Target, acyl carrier protein from Bacillota: MLQGGESMDAKEIYAKLNELVAEKTGGQQVAPDTNLADLGLDSLDRADVMMRIEDEFSIQFTEEEMTGIATLSDLEKCIEKKLAD

Starting design, a 94-residue minibinder: SLRKLVLEVVELAPKHPEAAIKVIEEILDFVLEISKDKKDILHAKILYNNAKKNPKSLDSYIDFLAKVLRIVEKHPEQEGKLFNILEEFRRENN

Co-folded model of the target and the binder:
């Protein structure tokens, strides 16, 4: 049965994002409206997280998408869009 | 620390594009020497070429050096060599 098989729902994506970000934040859970800049991630941590996301979801972010992502919610929405492509 | 030095180099490299191109070429040679992972090598080459094409772009150096750090994590005995390459660049261009 293909329950939820067309795309991951937002809840599943947030759970995975929190796992990936937790490695950089010491395990703190991050709310969707949290600005990623407020997590204490330097530019290298951000690039590393984004590369891990690309690997995890088998997607590629464009430069425009990378610069336009400010919050965890922005990131989640971008992932949903790219998975639907 | 290596990460702190990388952050300093990323800020410095766009200000010295000719020197930056030389150092990222040296770093790519180092990656090719230490890694046997074809996907890592291909990805590093792509990011190197992007940085070389956009030598005043801070983001291109971030992407390249972040990838290099991921590769070096798999070869921690080689961290000192990367540190020395970056430290020389910082010293010569600061």
């Amino acid at each position: 049965m293909l329950q939820g098989g067309e795309s991951m729902d937002a809840k599943e994506i947030y759970a995975k994002l929190n796992e990936l970000v937790a490695e950089k934040t010491g395990g703190q859970q991050v709310a969707p409206d949290t600005n990623l800049a407020d997590l204490g991630l330097d530019s290298l941590d951000r690039a590393d997280v984004m590369m891990r996301i690309e690997d995890e979801f088998s997607i590629q972010f464009t430069e425009e998408e990378m610069t336009g992502i400010a919050t965890l919610s922005d990131l989640e929405k971008c992932i949903e869009k790219k998975l639907a492509d | 620390s290596l990460r702190k030095l990388v952050l300093e180099v990323v800020e410095l490299a766009p200000k010295h594009p000719e020197a930056a191109i030389k150092v990222i070429e040296e770093i790519l040679d180092f990656v090719l020497e230490i890694s046997k992972d074809k996907k890592d090598i291909l990805h590093a080459k792509i990011l190197y070429n992007n940085a070389k094409k956009n030598p005043k772009s801070l983001d291109s150096y971030i992407d390249f050096l972040a990838k290099v750090l991921r590769i070096v994590e798999k070869h921690p005995e080689q961290e000192g060599k990367l540190f020395n390459i970056l430290e020389e660049f910082r010293r010569e261009n600061n």

The site was a mostly helical surface of the target, where nonpolar L44, A47, M50, M51 and M66 lay among acidic D42, D45, D48, E54, D55 and E63. On the binder's first helix, R3 formed salt bridges with target D42 and D45 and joined V6 and L7 around target L44. On its fourth helix, I62 met target S43, L69 met target L44, and K67 and R70 lay against target M51, with R70 also pairing with target D48 and D55.

All structures and binding effects described here were computed, and none was measured. Residues not marked as the target's belong to the binder.

Trial 1, D63F, ranked better than the starting design. The aspartate on helix 4 had only grazed target A47, whereas the phenylalanine rested against target A47, E63 and M66. An aromatic ring probably suited this partly nonpolar patch better than a carboxylate facing an already acidic protein. This variant became the working design.

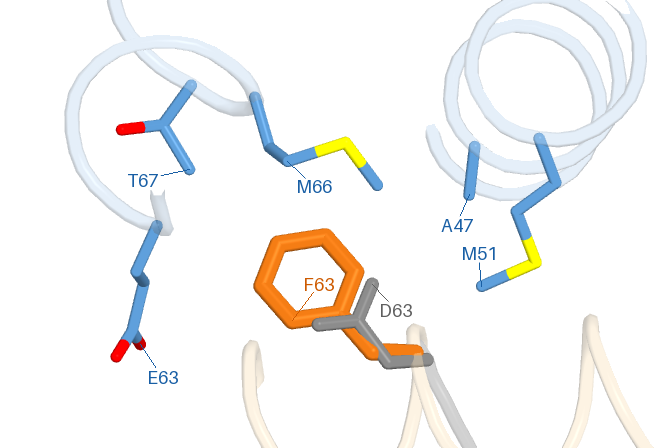
D63F with target A47, M51, E63, M66 and T67, showing the old side chain in gray, the new one in orange and target residues in blue. In every panel, a dashed line is a polar contact in that particular model; the text counts only contacts that most of the models share.

In trial 2, A66I was predicted to impair binding. Alanine had touched target M51. Isoleucine reached target L44 and D48 as well, but R70 lost its packing against target D48. The branched side chain may have crowded a space sized for a small one, so A66 stayed.

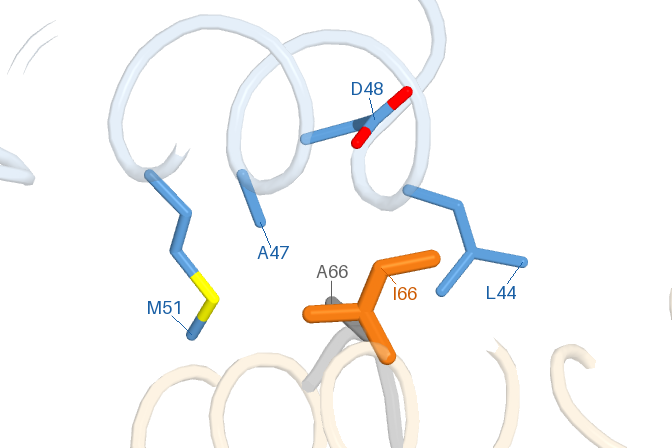
A66I beside target L44, A47, D48 and M51.

Trial 3 introduced K67R, and the result was expected to be a stronger binder. Arginine kept the lysine's contact with target M51 and added salt bridges to target E54 and D55, while N50 gained a hydrogen bond to target E63. Since the charge was unchanged, the benefit likely came from the reach and breadth of the guanidinium group. The change was kept.

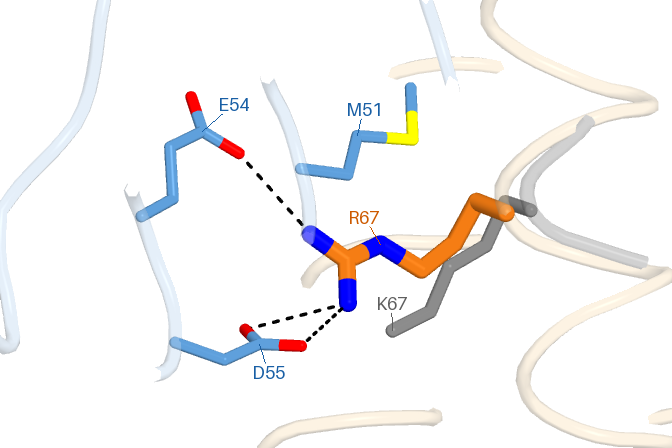
K67R with target M51, E54 and D55.

H43L+S60L+F83Y, trial 4, ranked worse than the working design. L60 met target E63, M66 and T67, where serine had made no lasting contact. L43 only skimmed target Q60, and position 83 stayed off the interface. Meanwhile N50 lost its hydrogen bond, and F63 drew away from target M51 and T67. These losses may have outweighed the new packing, though no single change could be blamed. None was kept.

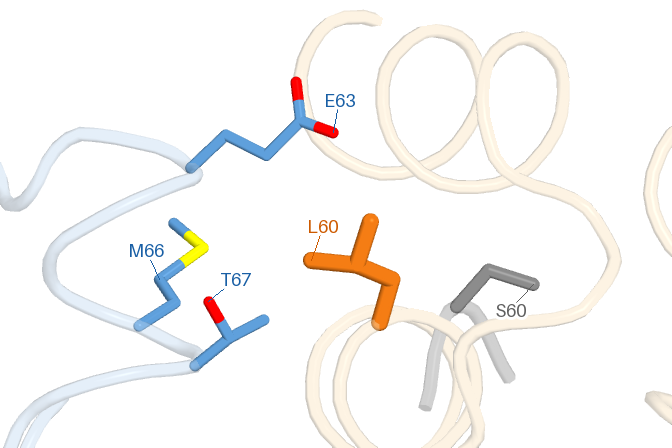
S60L near target E63, M66 and T67.

Trial 5, V6E+D59E+S60R, was predicted to impair binding severely and was discarded. R60 formed a salt bridge with target E63, and E59 stayed against target T67. However, E6 gave up most of the valine's contact with target L44, and the links from N50 to target E63 and from R67 to target E54 disappeared. Placing a carboxylate beside a leucine flanked by acids was a plausible cost, although it was not tested alone.

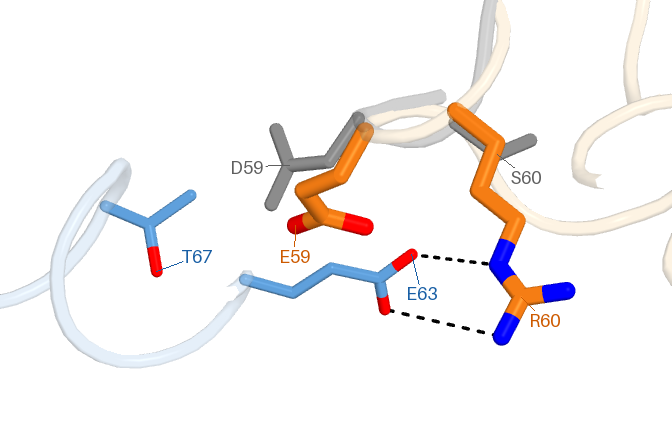
D59E and S60R with target E63 and T67.

Trial 6 made S60L alone, which ranked worse. The leucine lay against target E63, but N50 lost its hydrogen bond to that residue, and F63 exchanged contact with target T67 for target M50. In this setting, nonpolar contact with a glutamate seemed a poor trade for a polar partner. The working design retained S60.

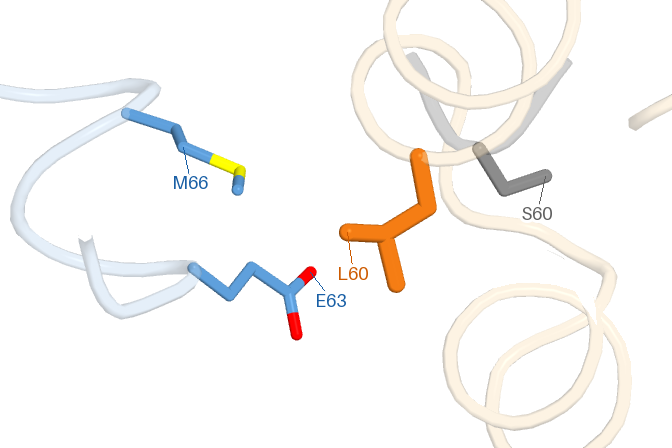
S60L beside target E63 and M66.

With D59V in trial 7, the design was expected to be a weaker binder. Valine touched target T67 just as aspartate had, finding no new partner. Among the losses elsewhere were N50's hydrogen bond to target E63 and F63's contact with target T67, suggesting that the change unsettled its neighbors for no return. It was not adopted.

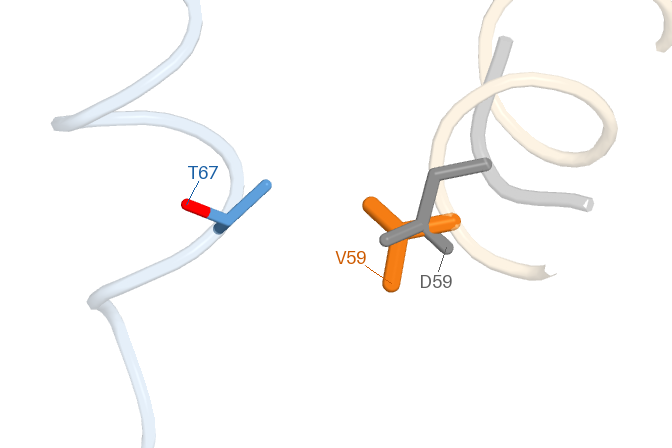
D59V next to target T67.

Trial 8, I46R+S60L+I62V, was predicted to improve binding. I46 on helix 3 had made no lasting contact, but arginine there paired with target E54, lay along target Q60 and hydrogen-bonded to the backbone of target F61. L60 covered target E63, M66 and T67, and V62 touched target L44 as well as S43. K53 gained a salt bridge to target E63, while R67 lost its own to target E54. Because S60L alone had ranked worse, the gain probably depended on the other changes, with the arginine the likeliest contributor. All three entered the working design.

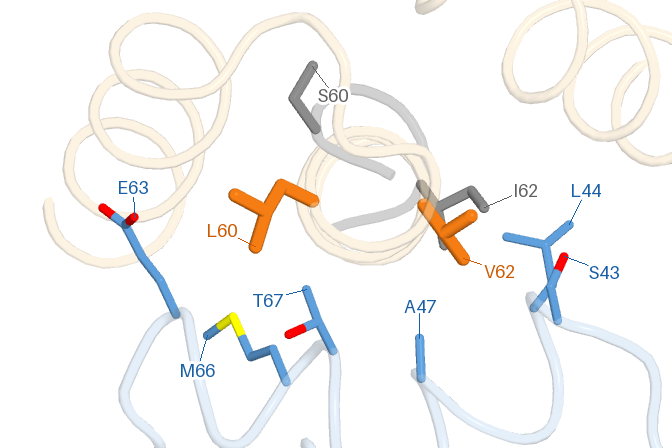
I62V and S60L among target S43, L44, A47, E63, M66 and T67.

R3E+N50D+D59R ranked far worse in trial 9. E3 lost the salt bridges to target D42 and D45, D50 no longer met target E63, and R59 lost the bridge that aspartate had been making to target R46. Each change put a like charge near a former partner, so repulsion was a reasonable explanation, though its share at each position was unknown. The set was dropped.

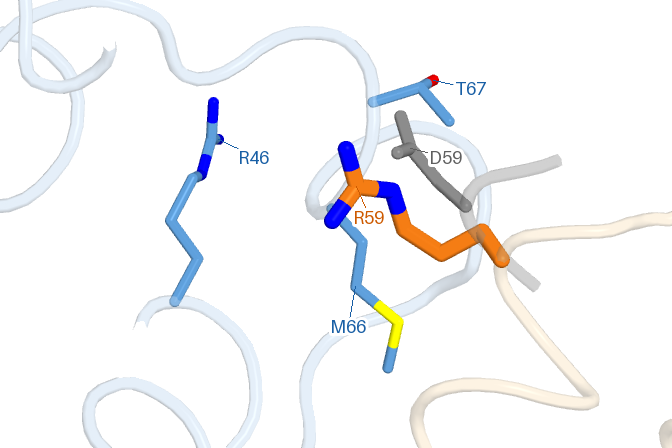
D59R with target R46, M66 and T67.

Trial 10 combined V10T+D59H+F63Y and gave what was expected to be a weaker binder. T10 lost a marginal contact with target S43, and H59 lacked the salt bridge to target R46. Y63 held on to target A47, M50 and M66 but not M51. The tyrosine hydroxyl may have fitted poorly among the methionines, but the other changes could also have contributed. The working design stood.

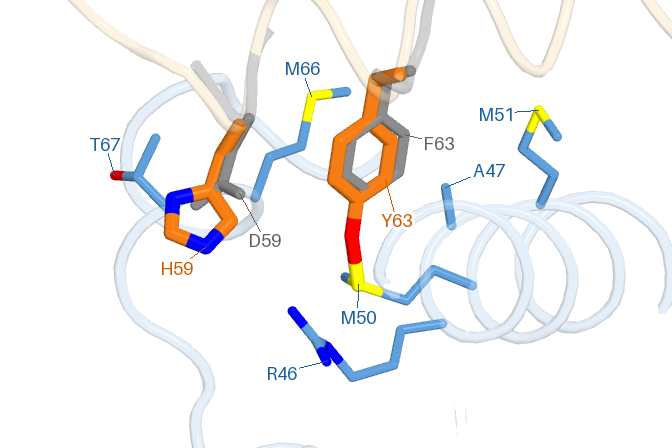
F63Y and D59H with target R46, A47, M50, M51, M66 and T67.

In trial 11, D29P+D59V ranked better. V59 settled against target M66, giving up the aspartate's contacts with target R46 and T67. Position 29, on helix 2, was off the interface before and after. K39 gained a hydrogen bond to the backbone of target D55, while N50 and K53 let go of target E63. Valine had not reached the methionine in trial 7, so the altered surroundings may have made it useful, or the proline may have acted indirectly. Both changes were carried forward.

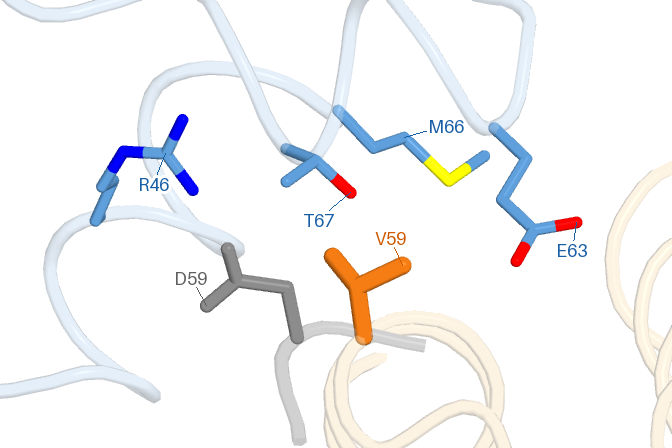
D59V among target R46, E63, M66 and T67.

Trial 12, H43Y+N50M+Q78E, was predicted to improve binding. Histidine had lain against target E54 and Q60, whereas Y43 met target M51 and E54 and hydrogen-bonded to the latter. Binder M50 reached target E63, and E78 stayed clear of the target. R70 gained a salt bridge to target D48, although K39 loosened from target D55. Tyrosine plausibly suited this spot by offering a ring to the methionine and a hydroxyl to the acid, but its effect was not isolated. The working design took all three.

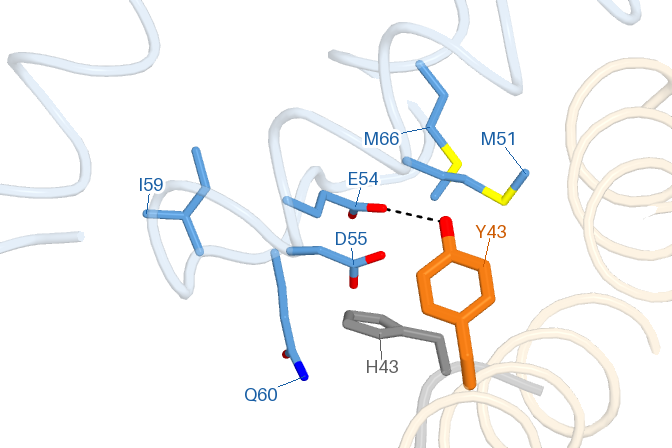
H43Y with target M51, E54, D55, I59, Q60 and M66.

R3S+L47A, in trial 13, was expected to make a much weaker binder. Serine lost both of the arginine's salt bridges, to target D42 and D45, and scarcely reached target L44. Binder A47 gave up only a faint contact with target M66, though Y43 also lost its hydrogen bond and its contact with target M51. Together with trial 9, this pointed toward a need for a long, positive side chain at position 3. Neither change was kept.

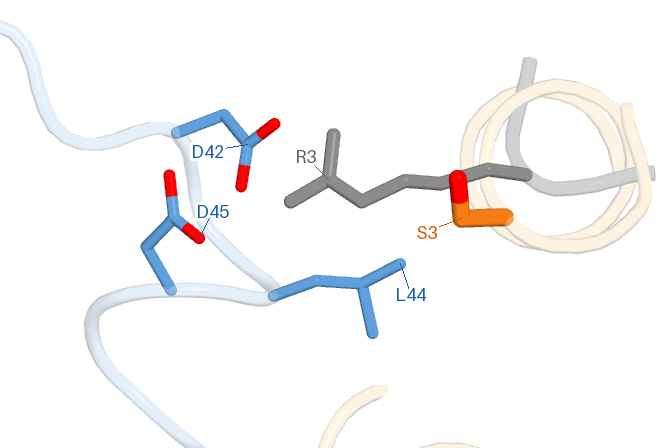
R3S beside target D42, L44 and D45.

Trial 14, F63L+L69V+R70K, ranked far worse and was set aside. L63 still touched target A47 and M66 but no longer target M50 and M51. V69 lost a slight contact with target L44, and K70 paired with target D55 but not D48. All three side chains had shrunk, and poorer coverage of the methionines was one likely cost.

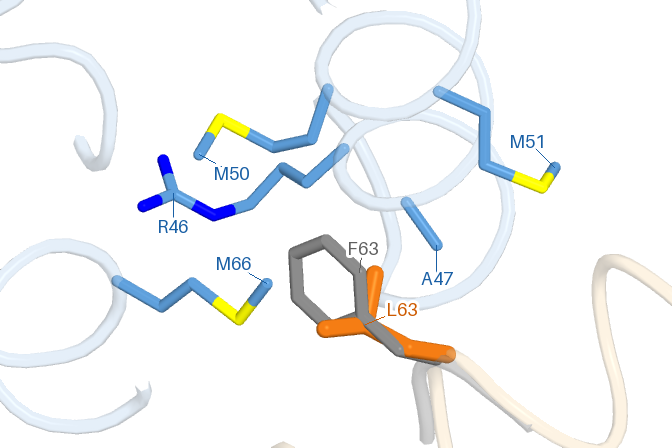
F63L with target R46, A47, M50, M51 and M66.

In trial 15, F63V alone was predicted to impair binding greatly. Phenylalanine had spanned target A47, M50, M51 and M66, and valine reached only target M51. Closer contact between L69 and target L44 did not compensate. Nonpolar character was apparently insufficient here without the breadth of the ring, and F63 remained.

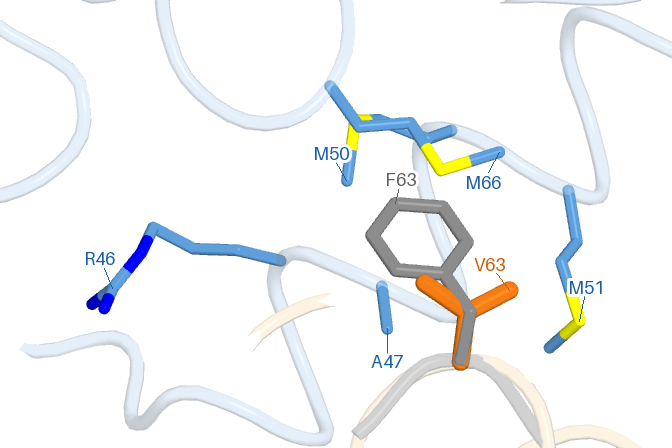
F63V with target R46, A47, M50, M51 and M66.

Trial 16, N54Q, ranked about the same as the working design. This loop residue exchanged a hydrogen bond to target E63 for simple packing, and S57 and V59 also came to rest against that glutamate. The differences seemed to balance, and N54 was left in place.

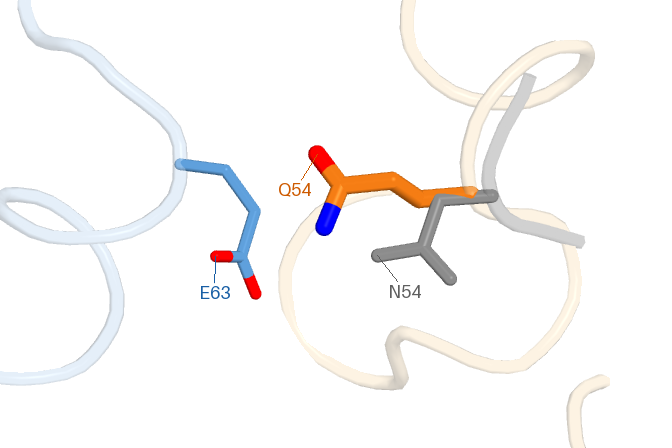
N54Q next to target E63.

R3N+K39L+V62N, trial 17, yielded a design expected to be a far weaker binder. N62 hydrogen-bonded to the side chain and backbone of target S43 but left target L44. N3 lost the bridges to target D42 and D45, while L39, like the lysine, only brushed target D55. Y43 and binder R46 also lost their polar links to target E54. The new hydrogen bonds apparently could not offset these losses, and the changes were rejected.

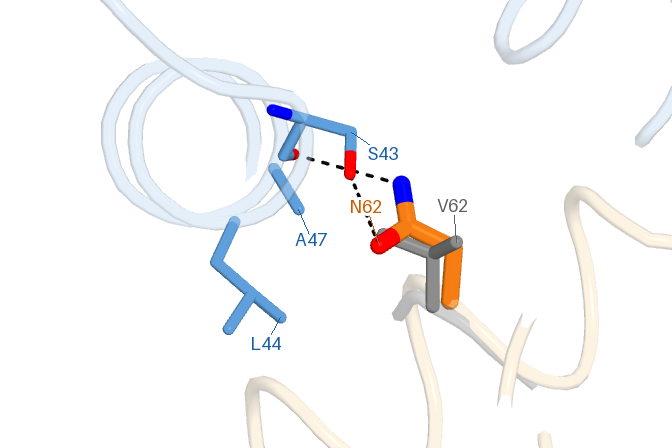
V62N with target S43, L44 and A47.

Trial 18 made R70K alone and left predicted binding essentially unchanged. Lysine kept the salt bridge to target D48, lost the one to target D55, and remained near the like charge of target R52. This tolerance suggested that the drop in trial 14 owed more to its other changes. R70 stayed in the working design.

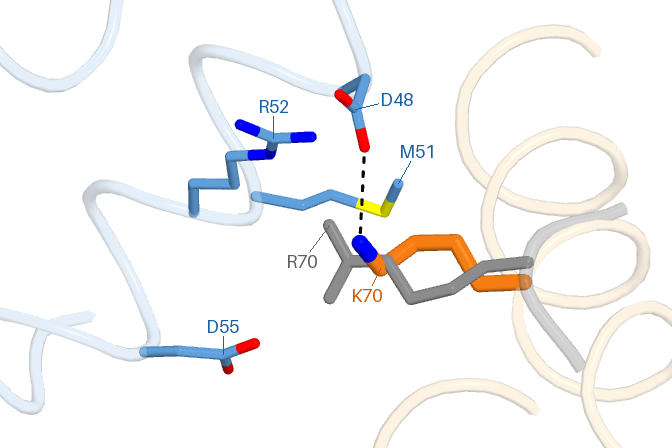
R70K among target D48, M51, R52 and D55.

Trial 19, S57P+L60K+F63Y, ranked far worse. K60 added a salt bridge to target E63, but the hydrogen bonds from loop residues 54 and 57 to that glutamate were lost. Y63 touched the same target residues as phenylalanine, so its contacts did not explain the drop. Proline, which has no hydroxyl and restricts the backbone, may have disturbed the loop, and burying the tyrosine hydroxyl may have added a cost. None of these changes was kept.

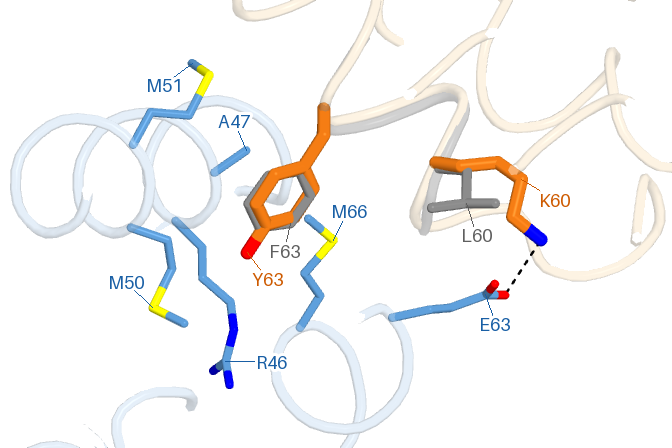
F63Y and L60K with target R46, A47, M50, M51, E63 and M66.

The best design overall was the working design from trial 12: SLRKLVLEVVELAPKHPEAAIKVIEEILPFVLEISKDKKDILYAKRLYNMAKKNPKSLVLYVFFLARVLRIVEKHPEEEGKLFNILEEFRRENN

It carried D29P+H43Y+I46R+N50M+D59V+S60L+I62V+D63F+K67R+Q78E, ranked far better than the start, and had a confidently predicted interface.

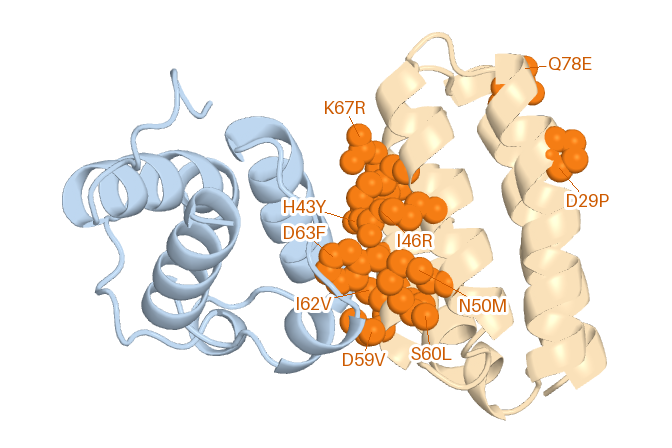
The whole final complex, with the target in pale blue, the binder in pale orange and side chains that differ from the start as orange spheres.

Against this target, the predictions favored a nonpolar center bordered by positive charges. The clearest preference was for phenylalanine at binder position 63, spread over target A47, M50, M51 and M66. Aspartate ranked worse there and valine far worse, while leucine and tyrosine appeared only in losing combinations. Arginine was preferred to lysine at 67, beside target M51, E54 and D55, whereas either served at 70. R3 paired with target D42 and D45, and every combination that replaced it ranked far worse. Next to it, nonpolar V6, L7 and V62 enclosed target L44.

The favored design also placed Y43 and binder R46 at target E54, V59 at target M66, and binder M50, L60 and the hydrogen-bonding N54 and S57 around target E63. The new residues in this group arrived in combinations, so their individual value was less certain, and S60L and D59V had each ranked worse alone in an earlier design. The predictions argued against added bulk at 66, a smaller side chain at 63 and, on the evidence of combined changes, acids facing the target's acidic edge or proline at 57. They also gave little reward to new contacts made at the expense of established ones.